The starting design is an 83-residue minibinder that finds no reliable position on its target, the phosphohistidine phosphatase SixA from Bdellovibrionales. Every structure and binding outcome here comes from modeling, not measurement.

Target sequence: MELIIIRHAVAEEREDFAKKGLEDQLRPLTLKGRKRMQKVCVRLRDYVKDFDVIVSSPLTRARQTAEIVSQIYYEKKVLEIPELVPQSPPQAFVKWLRTQGRNYKRIAIVGHEPHLSILASYMLSGKAESFIDLKKSGVISLELESFSHAEAGTAELIFSIPPKFLAD

Starting design: MKKEIIVEVKEDGKISKVPATVTKLSENKYRLEVKTPNGQPVRMNPKKEFLEFIIKFAKDKFVDELKKGAEISVPKEELKKVL

Co-folded model of the target and the binder:
């Protein structure tokens, strides 16, 4: 079973967006960030051929990134879950895998730093302490024996690649 | 089966050529192990199909990025030695 972990693409600067008086959760991707994410997805598709589902944080920048992934992967279904918001504990997503994600074979997830690197490290080592970097539009691939029996410290790292490898 | 390959590690702005051990775990699984010049241990368990993808689409080398800004660059010719 494969878990493909994607950090949202480049969004508007937090300080610049705050001047608009809008909530940070609405902060959208930049045009440059969208174009780079498209290139990443096109190249990634040469290796990762399909997903059963794309799962996203509900925050605008993550959802917009997941929509780009969906478009490149033939309009694959996108779900939004609270277990991928920045404040969620990594245990919440592992529980989601065991219950709601249990019947999938390949899941893409889109979220935020430092949450995704903590989540990945937790799944790899059993400790909720980040030891891996994930750049915007970066991709981590984890392999699990099972989603229905997903457990901390049991995943295998298949790759961790920066966007420059896929987009350039 | 074990083989030693030479990889490039960029760590703290310095590029070094260091040995990495590649072990064939099964027909479809490999293990890459390297210790960076600063002593950071790195282990990955890439699948054969990922290594083949890298050889096919990488220009000259594969780059993997790890914690603390260490980058491991594996030349395509070194990857071919283990496949």
């Amino acid at each position: 079973m494969e878990l493909i972990i994607i950090r949202h693409a480049v969004a508007e600067e937090r300080e610049d967006f705050a001047k608009k008086g809008l909530e940070d959760q609405l902060r959208p991707l930049t045009l440059k960030g969208r174009k780079r994410m498209q290139k990443v997805c096109v190249r990634l598709r040469d290796y990762v051929k399909d997903f059963d589902v794309i799962v996203s944080s509900p925050l605008t920048r993550a959802r917009q990134t997941a929509e780009i992934v969906s478009q490149i992967y033939y309009e694959k279904k996108v779900l939004e879950i609270p277990e991928l918001v920045p404040q969620s504990p990594p245990q919440a997503f592992v529980k989601w895998l065991r219950t709601q994600g249990r019947n999938y074979k390949r899941i893409a997830i889109v979220g935020h730093e430092p949450h995704l690197s903590i989540l990945a490290s937790y799944m790899l080592s059993g400790k909720a302490e980040s030891f891996i970097d994930l750049k915007k539009s970066g991709v981590i691939s984890l392999e699990l024996e099972s989603f229905s029996h997903a457990e901390a410290g049991t995943a295998e790292l298949i790759f961790s690649i920066p966007p420059k490898f896929l987009a350039d | 089966m074990k083989k030693e390959i030479i990889v490039e590690v960029k760590e703290d702005g310095k590029i070094s050529k260091v040995p990495a051990t590649v072990t064939k775990l099964s027909e479809n699984k490999y293990r890459l192990e390297v210790k960076t010049p600063n002593g950071q241990p790195v282990r990955m368990n890439p699948k054969k199909e990922f290594l083949e993808f890298i050889i096919k689409f990488a220009k000259d080398k594969f780059v993997d990025e790890l914690k603390k800004g260490a980058e491991i660059s594996v030349p395509k010719e070194e990857l071919k030695k283990v496949l």

What does Gln40Pro do in a binder loop that has no dependable contacts to begin with?

Result: The swap is predicted to strengthen binding greatly and is kept. Pro40 makes no lasting target contact, so its rigid ring may act by shaping the loop.

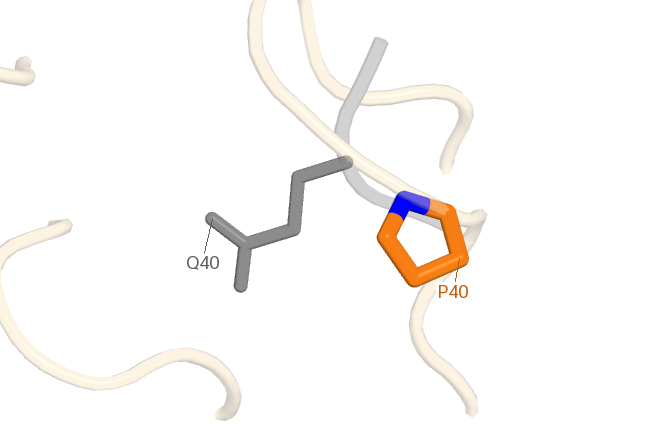
Gln40Pro, with the old side chain gray and the new orange; target residues, blue in close-ups, are too distant to appear. Dashes in these pictures mark polar contacts in a single prediction; a bond that most other predictions lack is treated as absent in the text.

Binder Lys47 forms a salt bridge with target Glu143 and touches Ile158, while binder Glu65 lies against target Asp133, Lys135 and Pro162, pairing with the lysine. How does Lys47His + Glu65Leu fare in these loops?

Result: The pair is computed to be favorable and carries forward. His47 hydrogen-bonds to target Glu143, which also gains a salt bridge from binder Lys29. Leu65 keeps the same neighbors without a charge, perhaps easing repulsion from target Asp133, though neither swap can be credited alone.

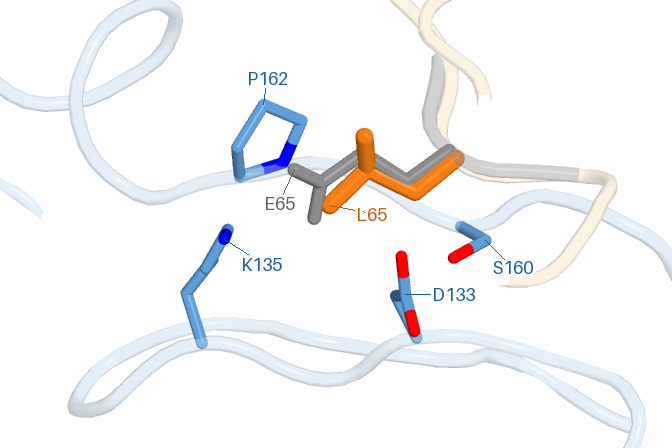
Glu65Leu beside target Asp133, Lys135, Ser160 and Pro162.

Binder Val42 sits on a strand, without steady target contact. Does Val42Ile matter?

Result: It is predicted to be harmful and is dropped. Ile42 also stays off the target, so the contacts offer no explanation.

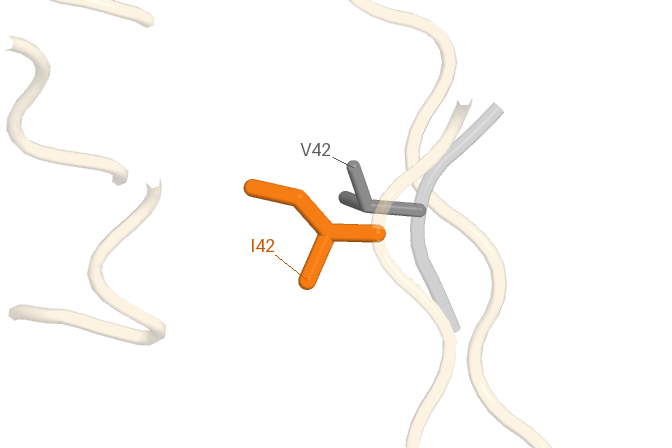
Val42Ile, with no target residue near enough to draw.

On the binder's helix, Phe50 rests against target Tyr47, Phe159 and Ile161, and Phe57 against target Arg43, Phe165 and Leu166. What follows from Phe50His + Phe57Lys?

Result: Predicted binding weakens sharply, and both phenylalanines stay. His50 hydrogen-bonds to target Tyr47 but loses Ile161; Lys57 pairs with target Asp46 but sits near the positive Arg43. The new polar bonds probably cannot repay the lost nonpolar contact.

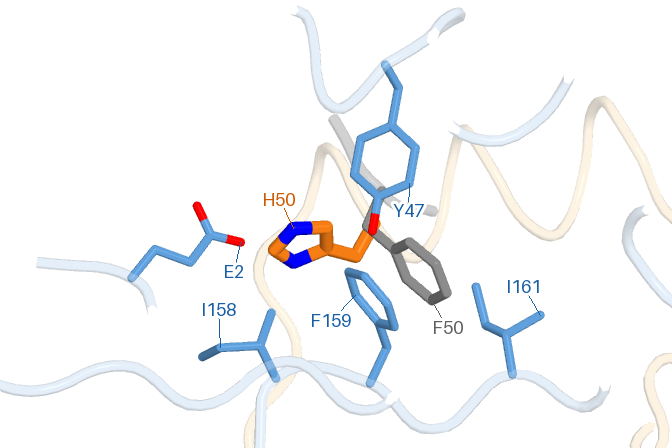
Phe50His among target Tyr47, Ile158, Phe159 and Ile161.

What about Phe57Trp + Val74Ile, which changes that same ring beside target Arg43, Phe165 and Leu166, along with a binder strand residue that has no regular partner?

Result: This variant is predicted to be helpful and becomes the best design so far. Trp57 still touches target Arg43 and Phe165 and hydrogen-bonds to Asp46, which also pairs with binder Lys56. Tryptophan plausibly suits this partly polar patch by combining a ring with a hydrogen-bond donor, though Ile74 could contribute without touching the target.

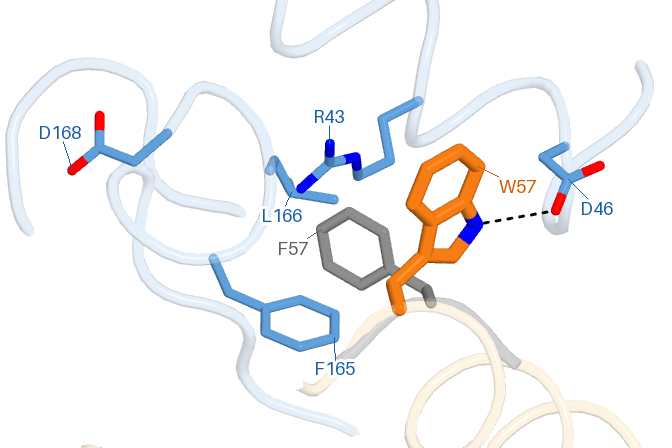
Phe57Trp near target Arg43, Asp46, Phe165 and Leu166.

Phe53, in the binder's helix, nestles among target Arg43, Tyr47, Phe165 and Leu166. How does Phe53Met compare?

Result: It is computed to be highly unfavorable and is discarded. Met53 retains only target Tyr47, and the binder's bonds to target Asp46 disappear. A flexible chain apparently cannot replace the broad ring.

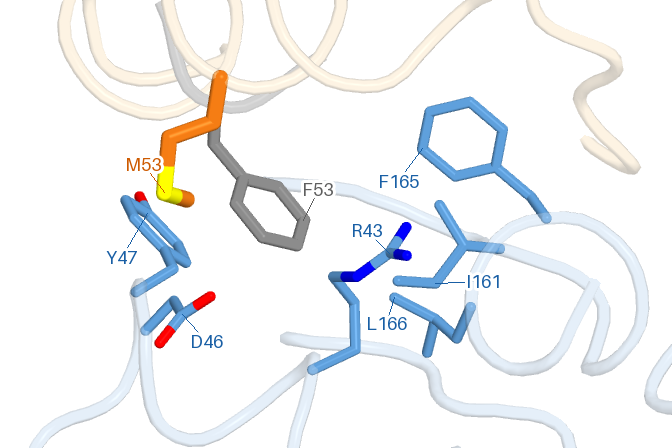
Phe53Met amid target Arg43, Tyr47, Phe165 and Leu166.

Binder strand residue Phe62 covers target Ile161, Pro162 and Phe165, while loop residue Ala70 grazes target Asp133. What does Phe62Lys + Ala70Tyr bring?

Result: A large predicted loss of binding rules the pair out. Neither new residue holds a target contact, and binder Trp57 leaves target Phe165. Lysine likely suits this nonpolar patch poorly, although the tyrosine may share the blame.

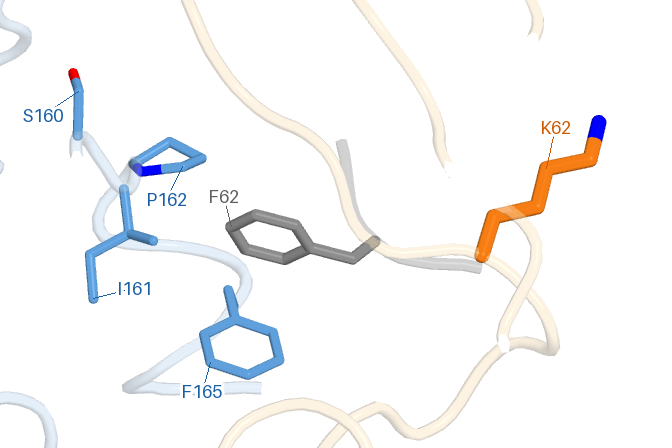
Phe62Lys by target Ser160, Ile161, Pro162 and Phe165.

Binder His47 hydrogen-bonds to target Glu143 and leans on Ile158. What happens with His47Asn?

Result: The swap is predicted to weaken binding, so histidine remains. Asn47 bonds to target Tyr47 instead, and binder Lys29 loses its bridge to target Glu143. The smaller amide may be unable to span both of histidine's partners.

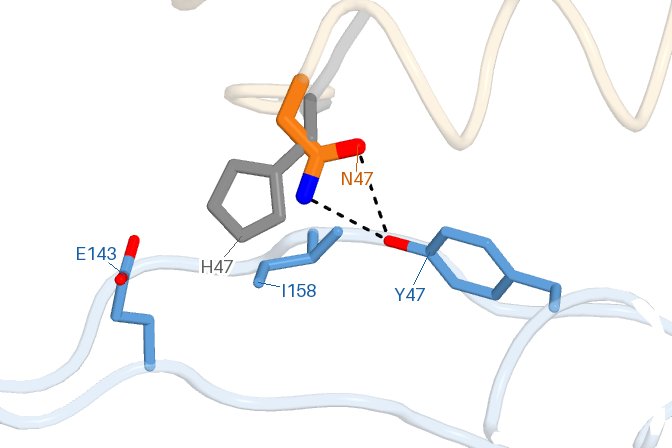
His47Asn with target Tyr47, Glu143 and Ile158.

Binder Asp64 brushes target Ser160, and Leu65, in the adjoining loop, meets target Asp133, Lys135 and Pro162. Where does Asp64Ile + Leu65Glu lead?

Result: The pair is predicted to be harmless but offers no gain and is not kept. Ile64 has no stable partner. Glu65 gains a salt bridge to target Lys135 and a backbone hydrogen bond to Asp133, possibly offset by repulsion from that aspartate.

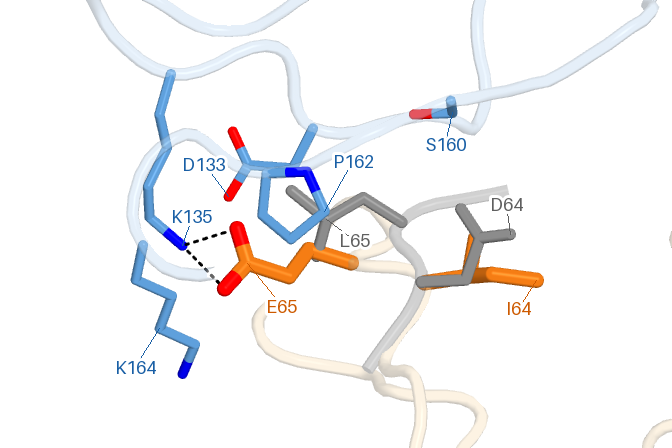
Asp64Ile + Leu65Glu near target Asp133, Lys135, Ser160 and Pro162.

How does Phe62Leu play out where the binder's ring meets target Ile161, Pro162 and Phe165?

Result: It is predicted to be very harmful, and Phe62 stays. The binder no longer settles reliably on the target, suggesting that this site needs the ring's size and shape as well as its nonpolar character.

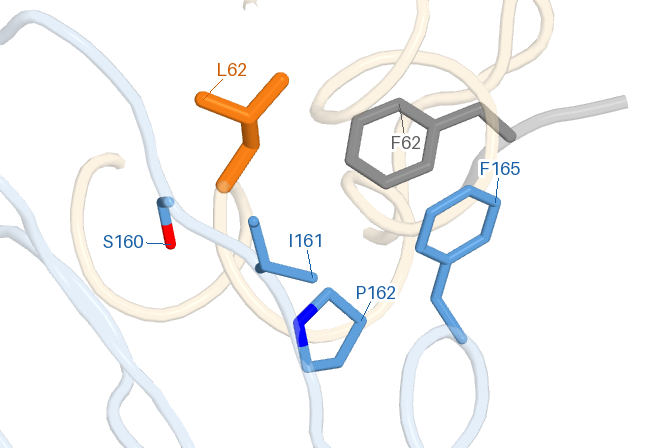
Phe62Leu laid onto the earlier design's pose, by target Ile161, Pro162 and Phe165.

Binder strand residue Met44 lies against target Leu157, and loop residue Ala58 skims target Phe165. What comes of Met44Lys + Ala58Ile?

Result: Computed to be strongly unfavorable, the variant is set aside. It has no dependable placement, perhaps because of a charge beside target Leu157, added bulk near Phe165, or both.

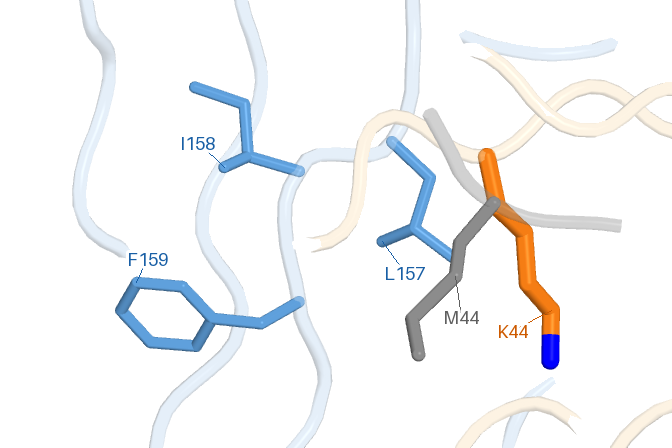
Met44Lys alongside target Leu157, Ile158 and Phe159.

Asn45, in a binder loop, hydrogen-bonds to target Glu156 and, backbone to backbone, to Leu157. What is the effect of Asn45Glu?

Result: Binding is predicted to weaken greatly, so Asn45 is retained. No convincing complex forms, plausibly because the new negative charge repels target Glu156.

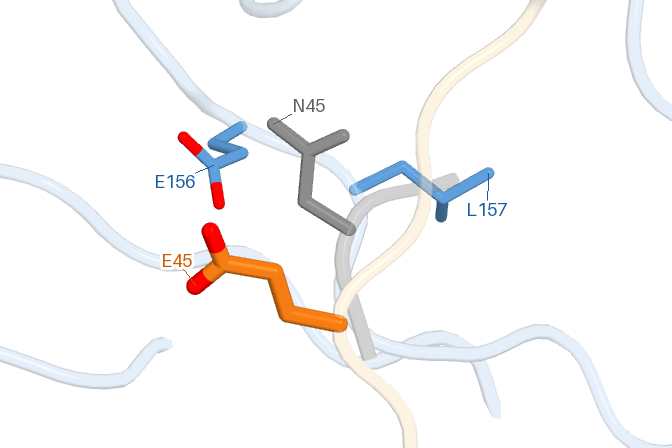
Asn45Glu next to target Glu156 and Leu157.

Binder Phe53 contacts target Arg43, Tyr47, Phe165 and Leu166, and its helix neighbor Ile54 also reaches Phe165. How does Phe53Tyr + Ile54Glu do?

Result: The pair is predicted to be severely harmful and is dropped. The binder's position becomes uncertain; a hydroxyl and a charge may be costly to bury here, but their effects cannot be separated.

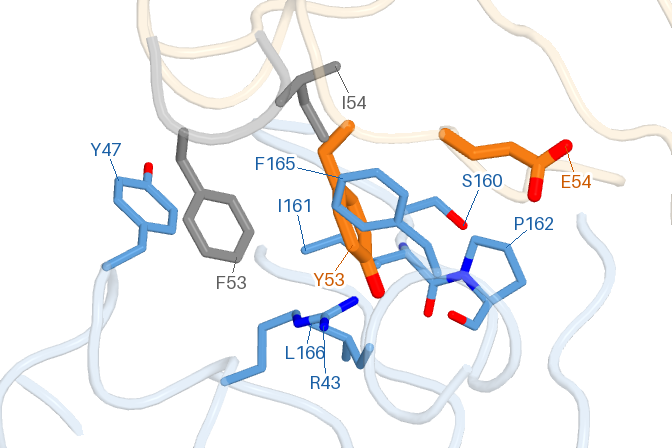
Phe53Tyr + Ile54Glu laid onto the earlier design's pose, near target Arg43, Tyr47, Phe165 and Leu166.

The binder's Arg43, on a strand, just reaches target Leu157, while its helix residue Glu49 rests on target Tyr47. What does Arg43Leu + Glu49Arg change?

Result: Computed binding falls steeply, and neither swap is kept. With no trustworthy pose, there are no contacts to explain why.

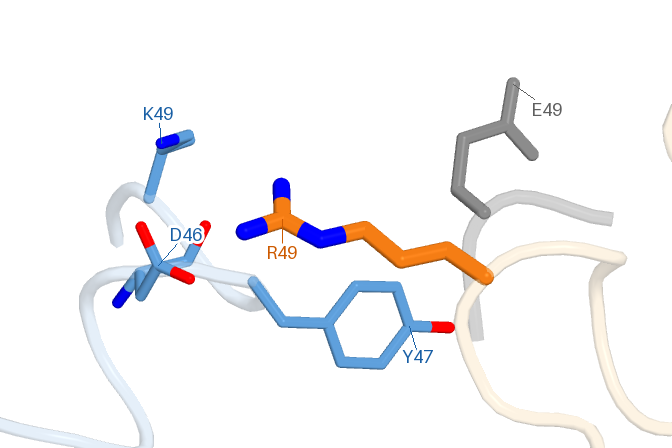
Glu49Arg laid onto the earlier design's pose, beside target Asp46, Tyr47 and Lys49.

What does Leu65Glu do alone, where the binder's leucine touches target Asp133, Lys135 and Pro162?

Result: It is predicted to weaken binding substantially, so leucine stays. Glu65 holds no steady contact, and binder His47 loses its bond to target Glu143. Since the same swap is tolerated with Asp64Ile, adjacent negative charges at binder positions 64 and 65 may be the trouble.

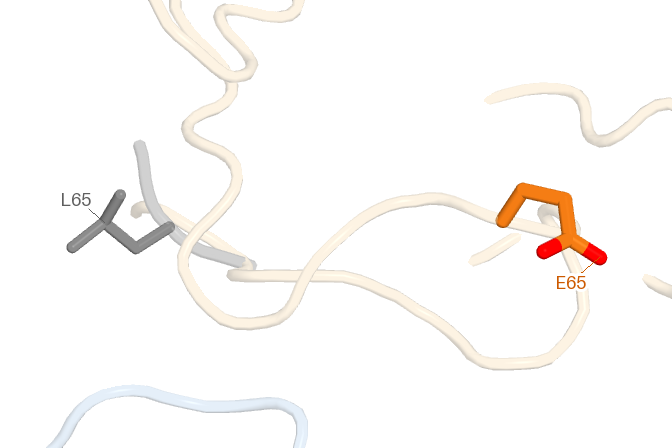
Leu65Glu, with the old binder laid onto the new pose and no target residue close enough to draw.

With binder His47 against target Glu143 and Ile158, and binder Ala70 lightly touching target Asp133, how does His47Lys + Ala70Gly turn out?

Result: This variant is computed to be very unfavorable and is left behind. Lys47 forms salt bridges with target Glu2 and Glu143 but leaves Ile158, and binder Lys29 loses target Glu143. Gly70 still grazes target Asp133. The lysines may compete, or glycine may loosen its loop.

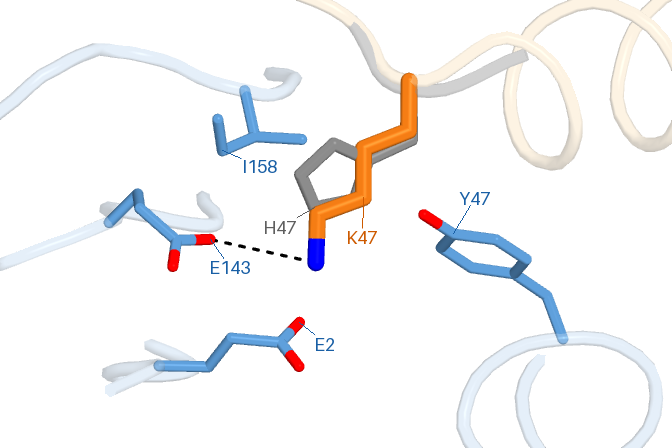
His47Lys among target Glu2, Tyr47, Glu143 and Ile158.

What of His47Arg + Val63Met, which replaces that same histidine and a binder strand valine in glancing contact with target Pro162?

Result: Much weaker binding is predicted, and the swaps are rejected. The binder lacks a settled position; arginine may be too long for the site, though methionine's part is unknown.

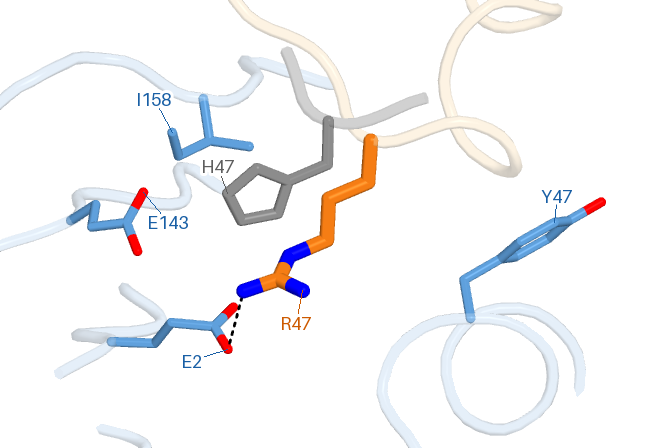
His47Arg with target Glu2, Tyr47, Glu143 and Ile158.

The best design overall carries Gln40Pro + Lys47His + Phe57Trp + Glu65Leu + Val74Ile. It has a confidently modeled interface and is predicted to bind far better than the start.

Final design: MKKEIIVEVKEDGKISKVPATVTKLSENKYRLEVKTPNGPPVRMNPHKEFLEFIIKWAKDKFVDLLKKGAEISIPKEELKKVL

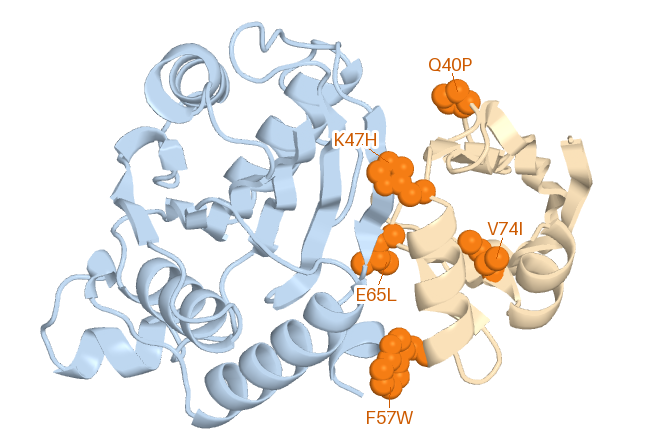
The final complex, with the target pale blue, the binder pale orange and side chains that differ from the start as orange spheres.

Against this target, the predictions favor an aromatic core: binder Phe50, Phe53, Trp57 and Phe62 covering the surface around target Tyr47, Ile161 and Phe165, flanked by nonpolar binder Met44, Ile54 and Leu65. Around it they favor matched polar partners, with binder Lys29, Asn45 and His47 facing target Glu143 and Glu156, and binder Lys56 and Trp57 facing target Asp46. Backbone hydrogen bonds tie binder Asn45 and Lys68 to target Leu157 and Phe131, and proline is preferred at binder position 40 despite making no steady contact.

The predictions argue against trading the binder's core rings for smaller or charged side chains, placing an acid opposite target Glu156, adding Glu65 beside the binder's Asp64, or replacing its His47. A new salt bridge does not by itself improve predicted binding, especially when close packing is lost along the way.